Reshaping a minibinder for a Pasteurella GLPGLI protein

The starting design is a helical minibinder of 63 residues, modelled with its second helix lying across strands and loops of a GLPGLI family protein from Pasteurella atlantica.

Target: MMKKYLIIIMTLIGMGEVFAQTKQDIYIASKRINESFAEDHSTEYIADFLQADSISIIIRHSLTNKKETLQLTADKKYDFFNKPQLFSTATRRKSEYFTVDDNCYQFFNEGISHNSWYLEKLCYINTPHKMQLSEIYILDGD

Starting design: MLYEAFKKIGRKKAIERGLDPDIIPVRAAIYNAHNNAARATDDDDEMIRMLDKALDKAVRELQ

Folding the sequences together gives this model.
């Protein structure tokens, strides 16, 4: 009888850890993706999160608010992340403030340079193997 | 509505709610509200309604 309650309590504690870990995982992944673009000019880290069958890229243009949506399939993922504008995010101040709502991490970027792309929001889905990106929101400095 | 105009309105509305418009949580709320609104609609009135919602949320979270 006492074993039953102990197992139930440990299960509930484990569920709480998974929930907190999921938000922490989103924070860590999103921060590292942004840092790898800004500091290392590298796409190697984000590649671990591009295993979903299709990923939506939403690019919003800062001068007009018009947006374009691209669907990335396996072949196009390599070409998209080789674009040099992903690496022109120099001098951005990154705030430690963030919001994790609906499995999305929202960045706080102050200031915009033309010819640069800035991550606005990264949205994730859980898959049988691990958390993966489903949507990537980019602000184009134009 | 472009960000600079939206930001001016947002800062005024934050002050009206008793929020400090210069602290990071309030600046981020206005910034994120614009990104969300600009993605959702071209209608300036709807963008301002979304801003009002974001500032009401900020009041609850910073109380």
């Amino acid at each position: 009888m006492m074993k039953k309650y102990l197992i139930i309590i440990m299960t509930l504690i484990g569920m709480g850890e998974v929930f907190a870990q999921t938000k922490q995982d989103i924070y860590i992944a999103s921060k590292r993706i942004n840092e790898s673009f800004a500091e290392d000019h590298s796409t190697e880290y984000i590649a671990d999160f591009l295993q979903a069958d299709s990923i939506s890229i939403i690019i919003r243009h800062s001068l007009t608010n018009k947006k374009e949506t691209l669907q990335l399939t396996a072949d196009k993922k390599y070409d998209f992340f080789n674009k040099p504008q992903l690496f022109s995010t120099a001098t951005r101040r990154k705030s430690e403030y963030f919001t994790v709502d609906d499995n999305c991490y929202q960045f706080f970027n102050e200031g915009i340079s033309h010819n640069s792309w800035y991550l606005e929001k990264l949205c994730y889905i859980n898959t049988p193997h691990k958390m993966q990106l489903s949507e990537i929101y980019i602000l184009d400095g134009d | 509505m472009l960000y600079e105009a939206f930001k001016k309105i947002g800062r005024k509305k934050a002050i009206e709610r008793g929020l400090d418009p210069d602290i990071i949580p309030v600046r981020a709320a206005i910034y994120n509200a614009h990104n969300n609104a600009a993605r959702a609609t071209d209608d300036d009135d709807e963008m301002i309604r979304m801003l009002d919602k974001a500032l009401d949320k900020a009041v609850r979270e910073l109380q």

One end of that helix rests on the target's Tyr97 and Phe108, and the other reaches Arg60, Lys67 and Tyr137. All structures and binding effects here are computed, not measured. Each mutant is built on and compared with the template, the best design so far. Mutations always name binder residues.

Problem: Pro25 rests against the target's Tyr97. Would Pro25Trp be a gain or a loss for binding?

Solution: A large predicted loss. The mutant finds no reliable placement, perhaps because tryptophan is too bulky for the space beside Tyr97.

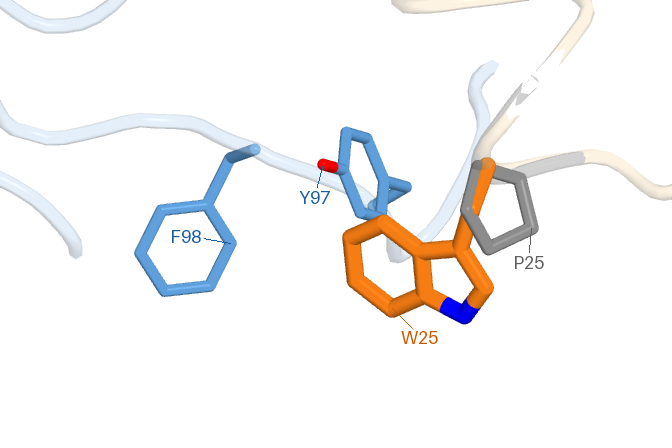
Pro25Trp overlaid on the template's pose near Tyr97 and Phe98, with the old side chain gray, the new one orange and target residues blue. In every panel, a dashed line is a polar contact in that particular model; the discussion ignores those that don't recur across predictions.

Problem: Asn35 hydrogen-bonds to the target's Arg60 and lies against Glu120. Any binding benefit from Asn35Arg?

Solution: None. It's a serious predicted liability, leaving the binding mode uncertain. A long, positive side chain probably sits badly beside Arg60.

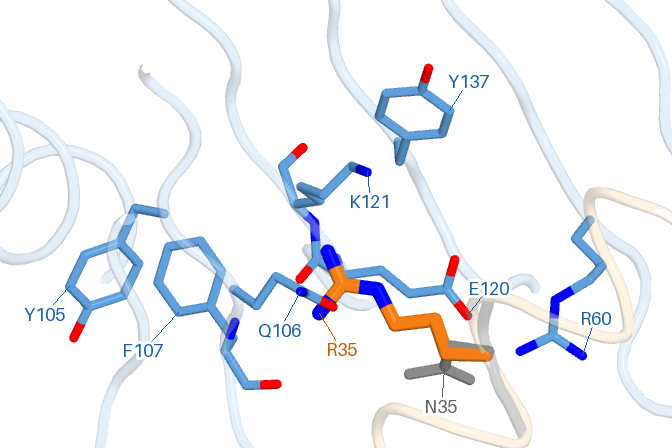
Asn35Arg overlaid on the template's pose near Arg60, Glu120 and Lys121.

Problem: Val26 makes no lasting target contact. Arg39 pairs with the target's Glu120, touches Tyr137, makes a backbone hydrogen bond with Lys67 and sits near the like-charged Lys121. What would you anticipate from Val26Met/Arg39Tyr?

Solution: A predicted improvement, and both mutations enter the template. Tyr39 lies against Ile58, Arg60, Lys67 and Tyr137 and hydrogen-bonds to Ile138's backbone. The binder's Tyr31 and Asn36 gain hydrogen bonds to Glu120 and Lys121, respectively. Met26 stays off the target, so better packing and less repulsion at 39 are the likelier cause, though neither mutation is tested alone.

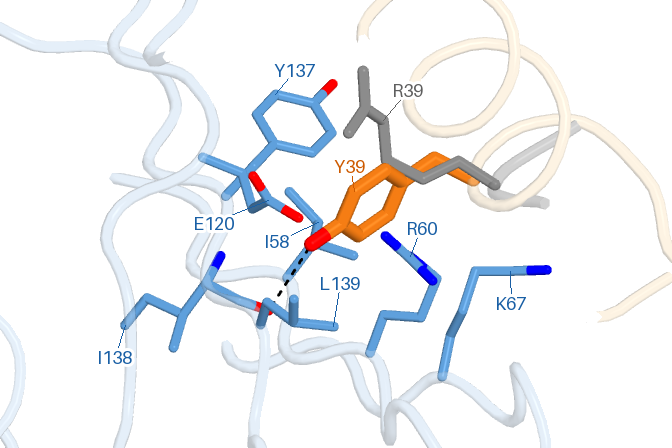
Arg39Tyr beside Ile58, Arg60, Lys67, Tyr137 and Ile138.

Problem: Tyr39's ring sits in that patch, its hydroxyl bonded to the target's Ile138 backbone. Is Tyr39Phe a gain or a loss?

Solution: A computed gain, and the new template. Phe39 contacts Ile58, Arg60, Glu120 and Tyr137, while the binder's Tyr3 and Lys7 pick up Glu110. The ring seems to be what counts, and it may settle better without a hydroxyl to satisfy.

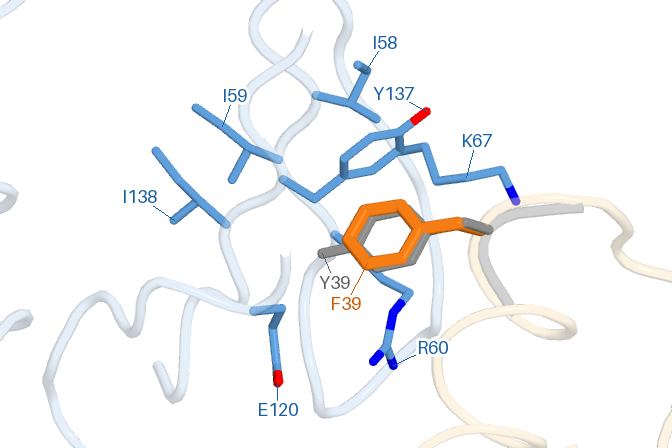
Tyr39Phe beside Ile58, Arg60, Glu120 and Tyr137.

Problem: Tyr31 touches the target's Phe108, Asn109 and Glu110, and both contacts and hydrogen-bonds to Glu120. Does binding benefit from Tyr31Phe?

Solution: No, it's a predicted liability. The ring keeps most of its neighbors, but its bond to Glu120 goes, as do the binder's Tyr3 and Lys7 contacts with Glu110. Although Asn35 now bonds to Glu120, this hydroxyl appears worth keeping.

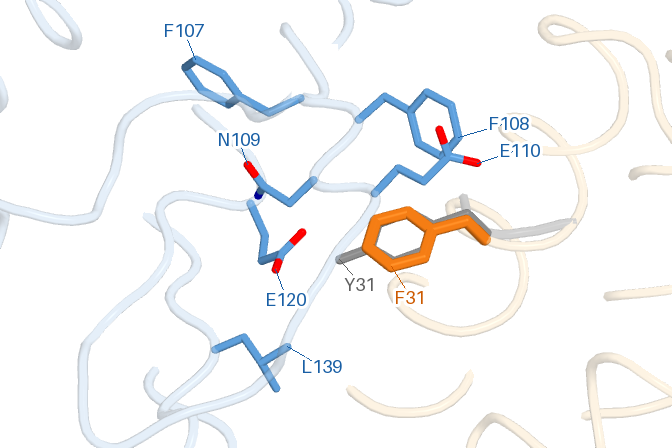
Tyr31Phe beside Phe108, Asn109, Glu110 and Glu120.

Problem: Leu2 leans on the target's Leu63 and Thr64, and Phe39 on Ile58, Arg60, Glu120 and Tyr137. What would you expect from Leu2Val/Phe39Leu?

Solution: A steep predicted decline. Val2 only grazes the loop, Leu39 touches Arg60, Lys67 and Tyr137 but misses Ile58, and Tyr3 and Lys7 lose Glu110. Both smaller side chains plausibly pack less well, but their effects can't be separated.

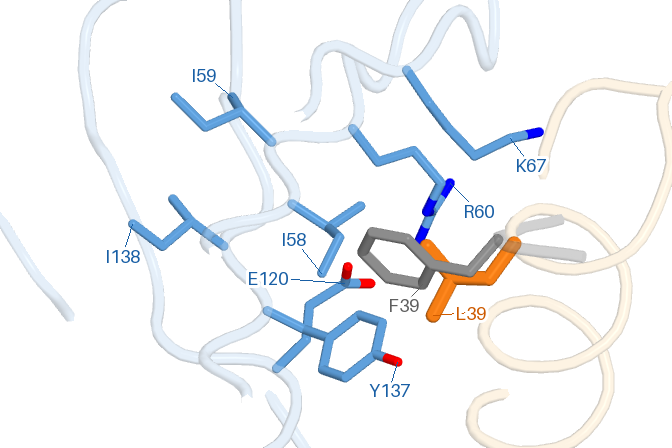
Phe39Leu beside Ile58, Arg60, Lys67 and Tyr137.

Problem: Asn32 hydrogen-bonds to the target's Thr99 and rests on Gln106. Would Asn32Leu be a gain or a loss?

Solution: A large computed loss, with no dependable docked arrangement. Leucine gives up the hydrogen bond, and its bulky fork may fit poorly against these strands.

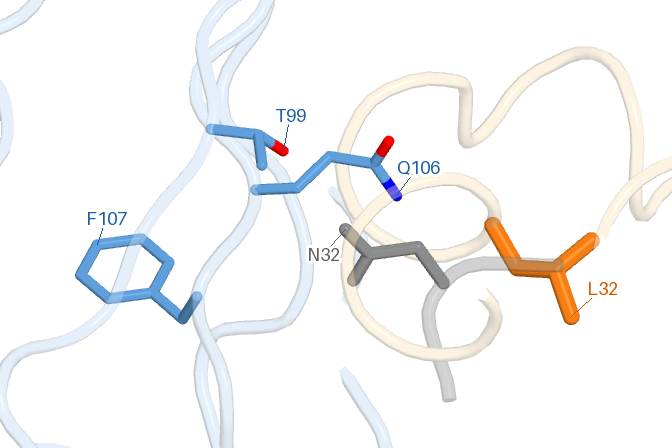
Asn32Leu overlaid on the template's pose near Thr99, Gln106 and Phe107.

Problem: His34 only brushes the target's Arg60 and Asn65. Any benefit from His34Tyr?

Solution: No predicted benefit, no harm, so His34 stays. Tyr34 just skims Arg60, and the binder's Asn35 adds a bond to Glu120. Position 34 seems too peripheral for this swap to matter.

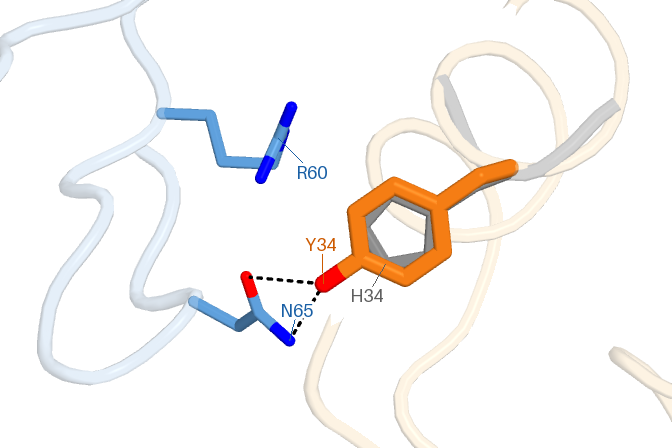
His34Tyr beside Arg60 and Asn65.

Problem: Asn36 hydrogen-bonds to the target's Gln106 and Lys121. If you tried Asn36Lys, what would you anticipate?

Solution: A sharp decline in predicted binding. Lys36 holds no stable contact, and Tyr3 and Lys7 let go of Glu110. Lysine cannot accept a hydrogen bond from Lys121 and probably repels it.

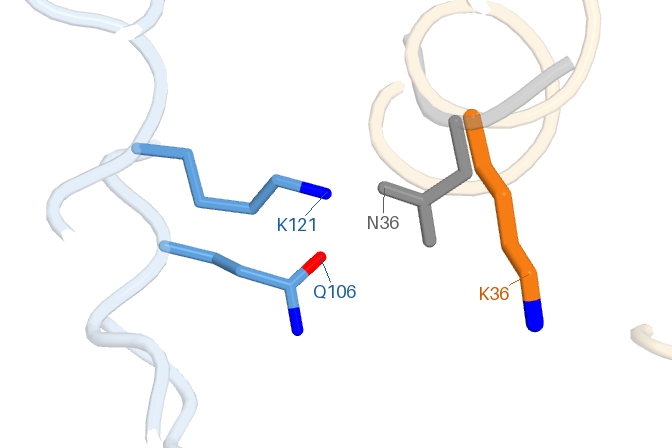
Asn36Lys beside Gln106 and Lys121.

Problem: Lys57, on the third helix, forms a salt bridge with the target's Asp101. Is Lys57Arg a gain or a loss?

Solution: Neither one, as modelled, and the template keeps lysine. Arginine makes the same bridge, suggesting that either positive side chain serves.

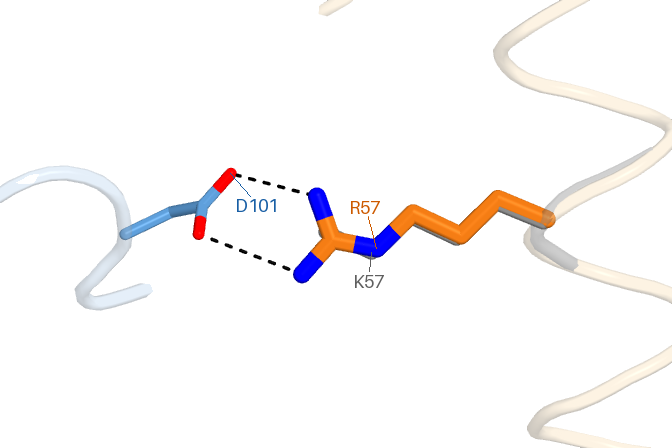
Lys57Arg beside Asp101.

Problem: Leu2 sits on the target's Leu63 and Thr64, while Asn36 bonds to Gln106 and Lys121. Would binding benefit from Leu2Glu/Asn36Leu?

Solution: No. The pair is a major predicted liability, and the binder has no convincing placement. A charge beside Leu63 or the loss of Asn36's hydrogen-bonding amide could be responsible, or both.

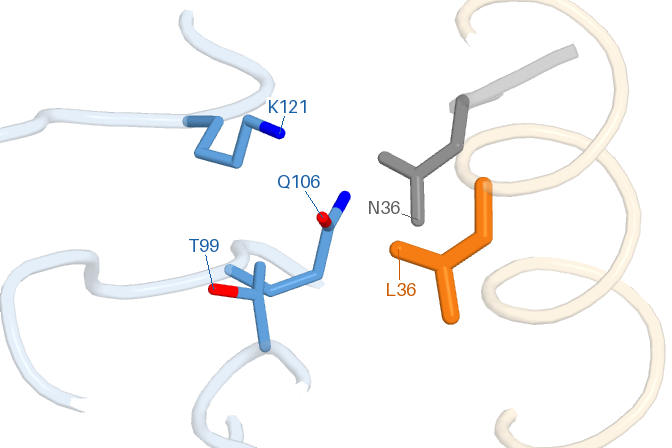
Asn36Leu near Thr99, Gln106 and Lys121.

Problem: Asn32 still bonds to the target's Thr99 and touches Gln106. What outcome would you expect from Asn32Met?

Solution: A predicted improvement, which becomes the template even though Tyr3 and Lys7 lose Glu110. Met32 spreads across Phe98, Thr99, Gln106 and Phe108. Given leucine's result, greasiness alone is not enough: a flexible, unbranched chain probably reaches surface that a forked one cannot.

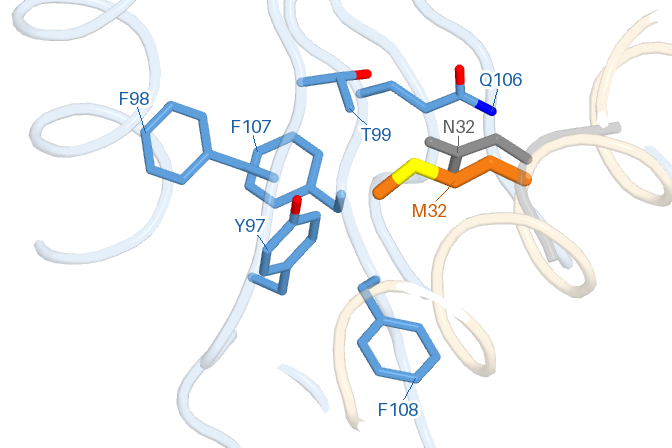
Asn32Met beside Phe98, Thr99, Gln106 and Phe108.

Problem: Met32 now lies along the target's Phe98, Thr99, Gln106 and Phe108. Would Met32Lys be a gain or a loss?

Solution: A predicted loss. Lys32 keeps Thr99 and Gln106, with a backbone hydrogen bond to the latter, but leaves both phenylalanines, and the binder's Arg27 slips off Phe108. Lysine is also unbranched, but its charged tip likely suits this aromatic patch poorly.

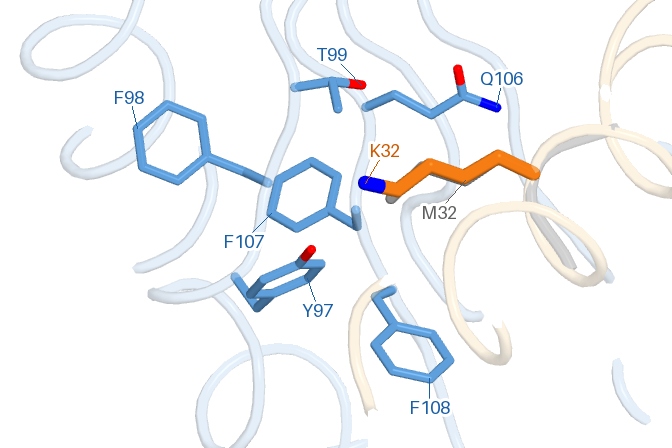
Met32Lys beside Phe98, Thr99, Gln106 and Phe108.

Problem: Asn35 keeps its bond to the target's Arg60 and its contact with Glu120. Any benefit from Asn35Trp?

Solution: None, and the computed penalty is heavy. Trp35 bonds to Glu120 and touches Lys121 and Tyr137, but both it and the binder's Ala38 lose Arg60. Together with the arginine result, this suggests a site that needs a compact partner for Arg60.

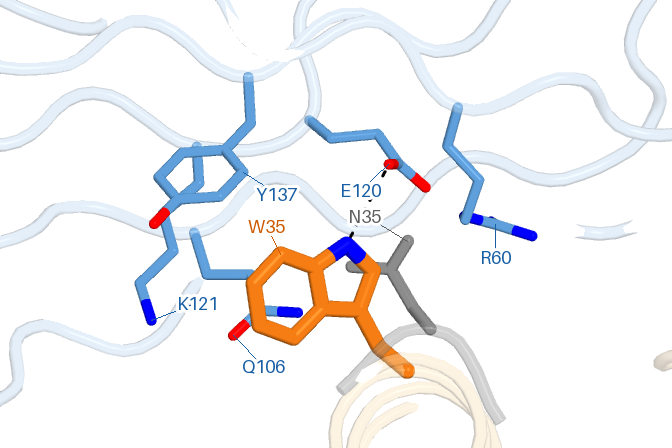
Asn35Trp beside Arg60, Glu120, Lys121 and Tyr137.

Problem: Leu2 contacts the target's Leu63 and Thr64. Tyr31 lies on Phe108, Asn109 and Glu120, hydrogen-bonding to the last. What would you anticipate from Leu2His/Tyr31Phe?

Solution: A large predicted decline, with no trustworthy pose. Tyr31Phe alone cost less in an earlier template, so the more polar histidine may add to the damage.

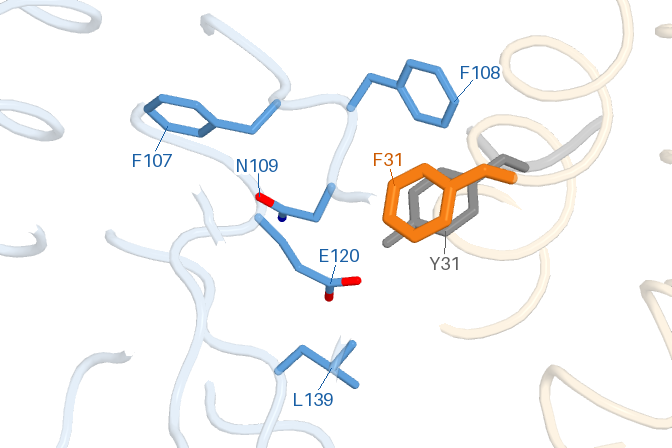
Tyr31Phe near Phe108, Asn109 and Glu120.

Problem: Leu2 rests on the target's Leu63 and Thr64, whereas Ile15, in the first helix, has no regular target contact. Is Leu2Gly/Ile15Lys a gain or a loss?

Solution: A modelled loss. Neither new residue holds on to the target, and the backbone hydrogen bond between the binder's Met1 and the target's Asn65 disappears. Glycine probably loosens the start of the chain, though Lys15 could contribute indirectly.

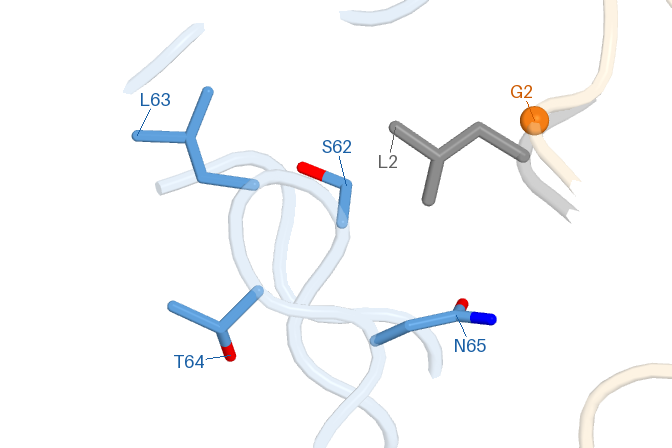
Leu2Gly beside Ser62, Leu63, Thr64 and Asn65.

The best design carries Val26Met/Asn32Met/Arg39Phe. It has a confidently modelled interface and is predicted to bind far better than the start.

Final design: MLYEAFKKIGRKKAIERGLDPDIIPMRAAIYMAHNNAAFATDDDDEMIRMLDKALDKAVRELQ

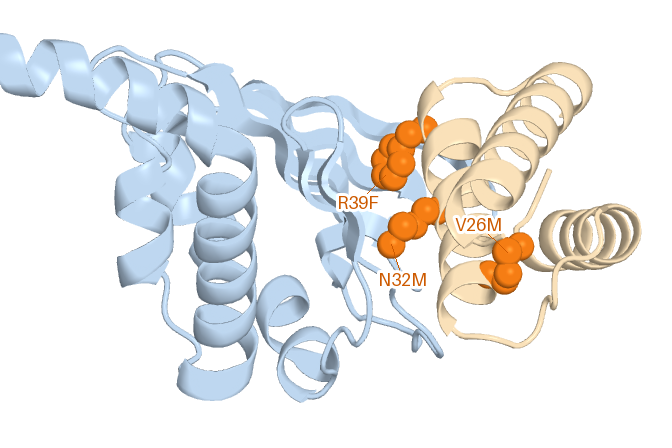
The final complex, with the target pale blue, the binder pale orange and side chains that differ from the start as orange spheres.

For this target, the predictions favor a helix that combines nonpolar packing with specific hydrogen bonds. Binder position 39 does best with phenylalanine against the target's Ile58, Arg60 and Tyr137, and position 32 with a flexible methionine reaching Phe98 and Phe108. Between these patches, the models prefer Tyr31 for the target's Glu120, a compact Asn35 for Arg60, and Asn36 for Gln106 and Lys121.

Toward the edges, they favor keeping Pro25 against the target's Tyr97, and either lysine or arginine at 57 serves Asp101. Leu2 looks worth retaining, although it is only ever changed alongside another residue. The changes predicted to hurt are tryptophan at 25, bulk at 35, leucine at 32, positive charge at 32, 35 or 36, and removing the hydroxyl from Tyr31.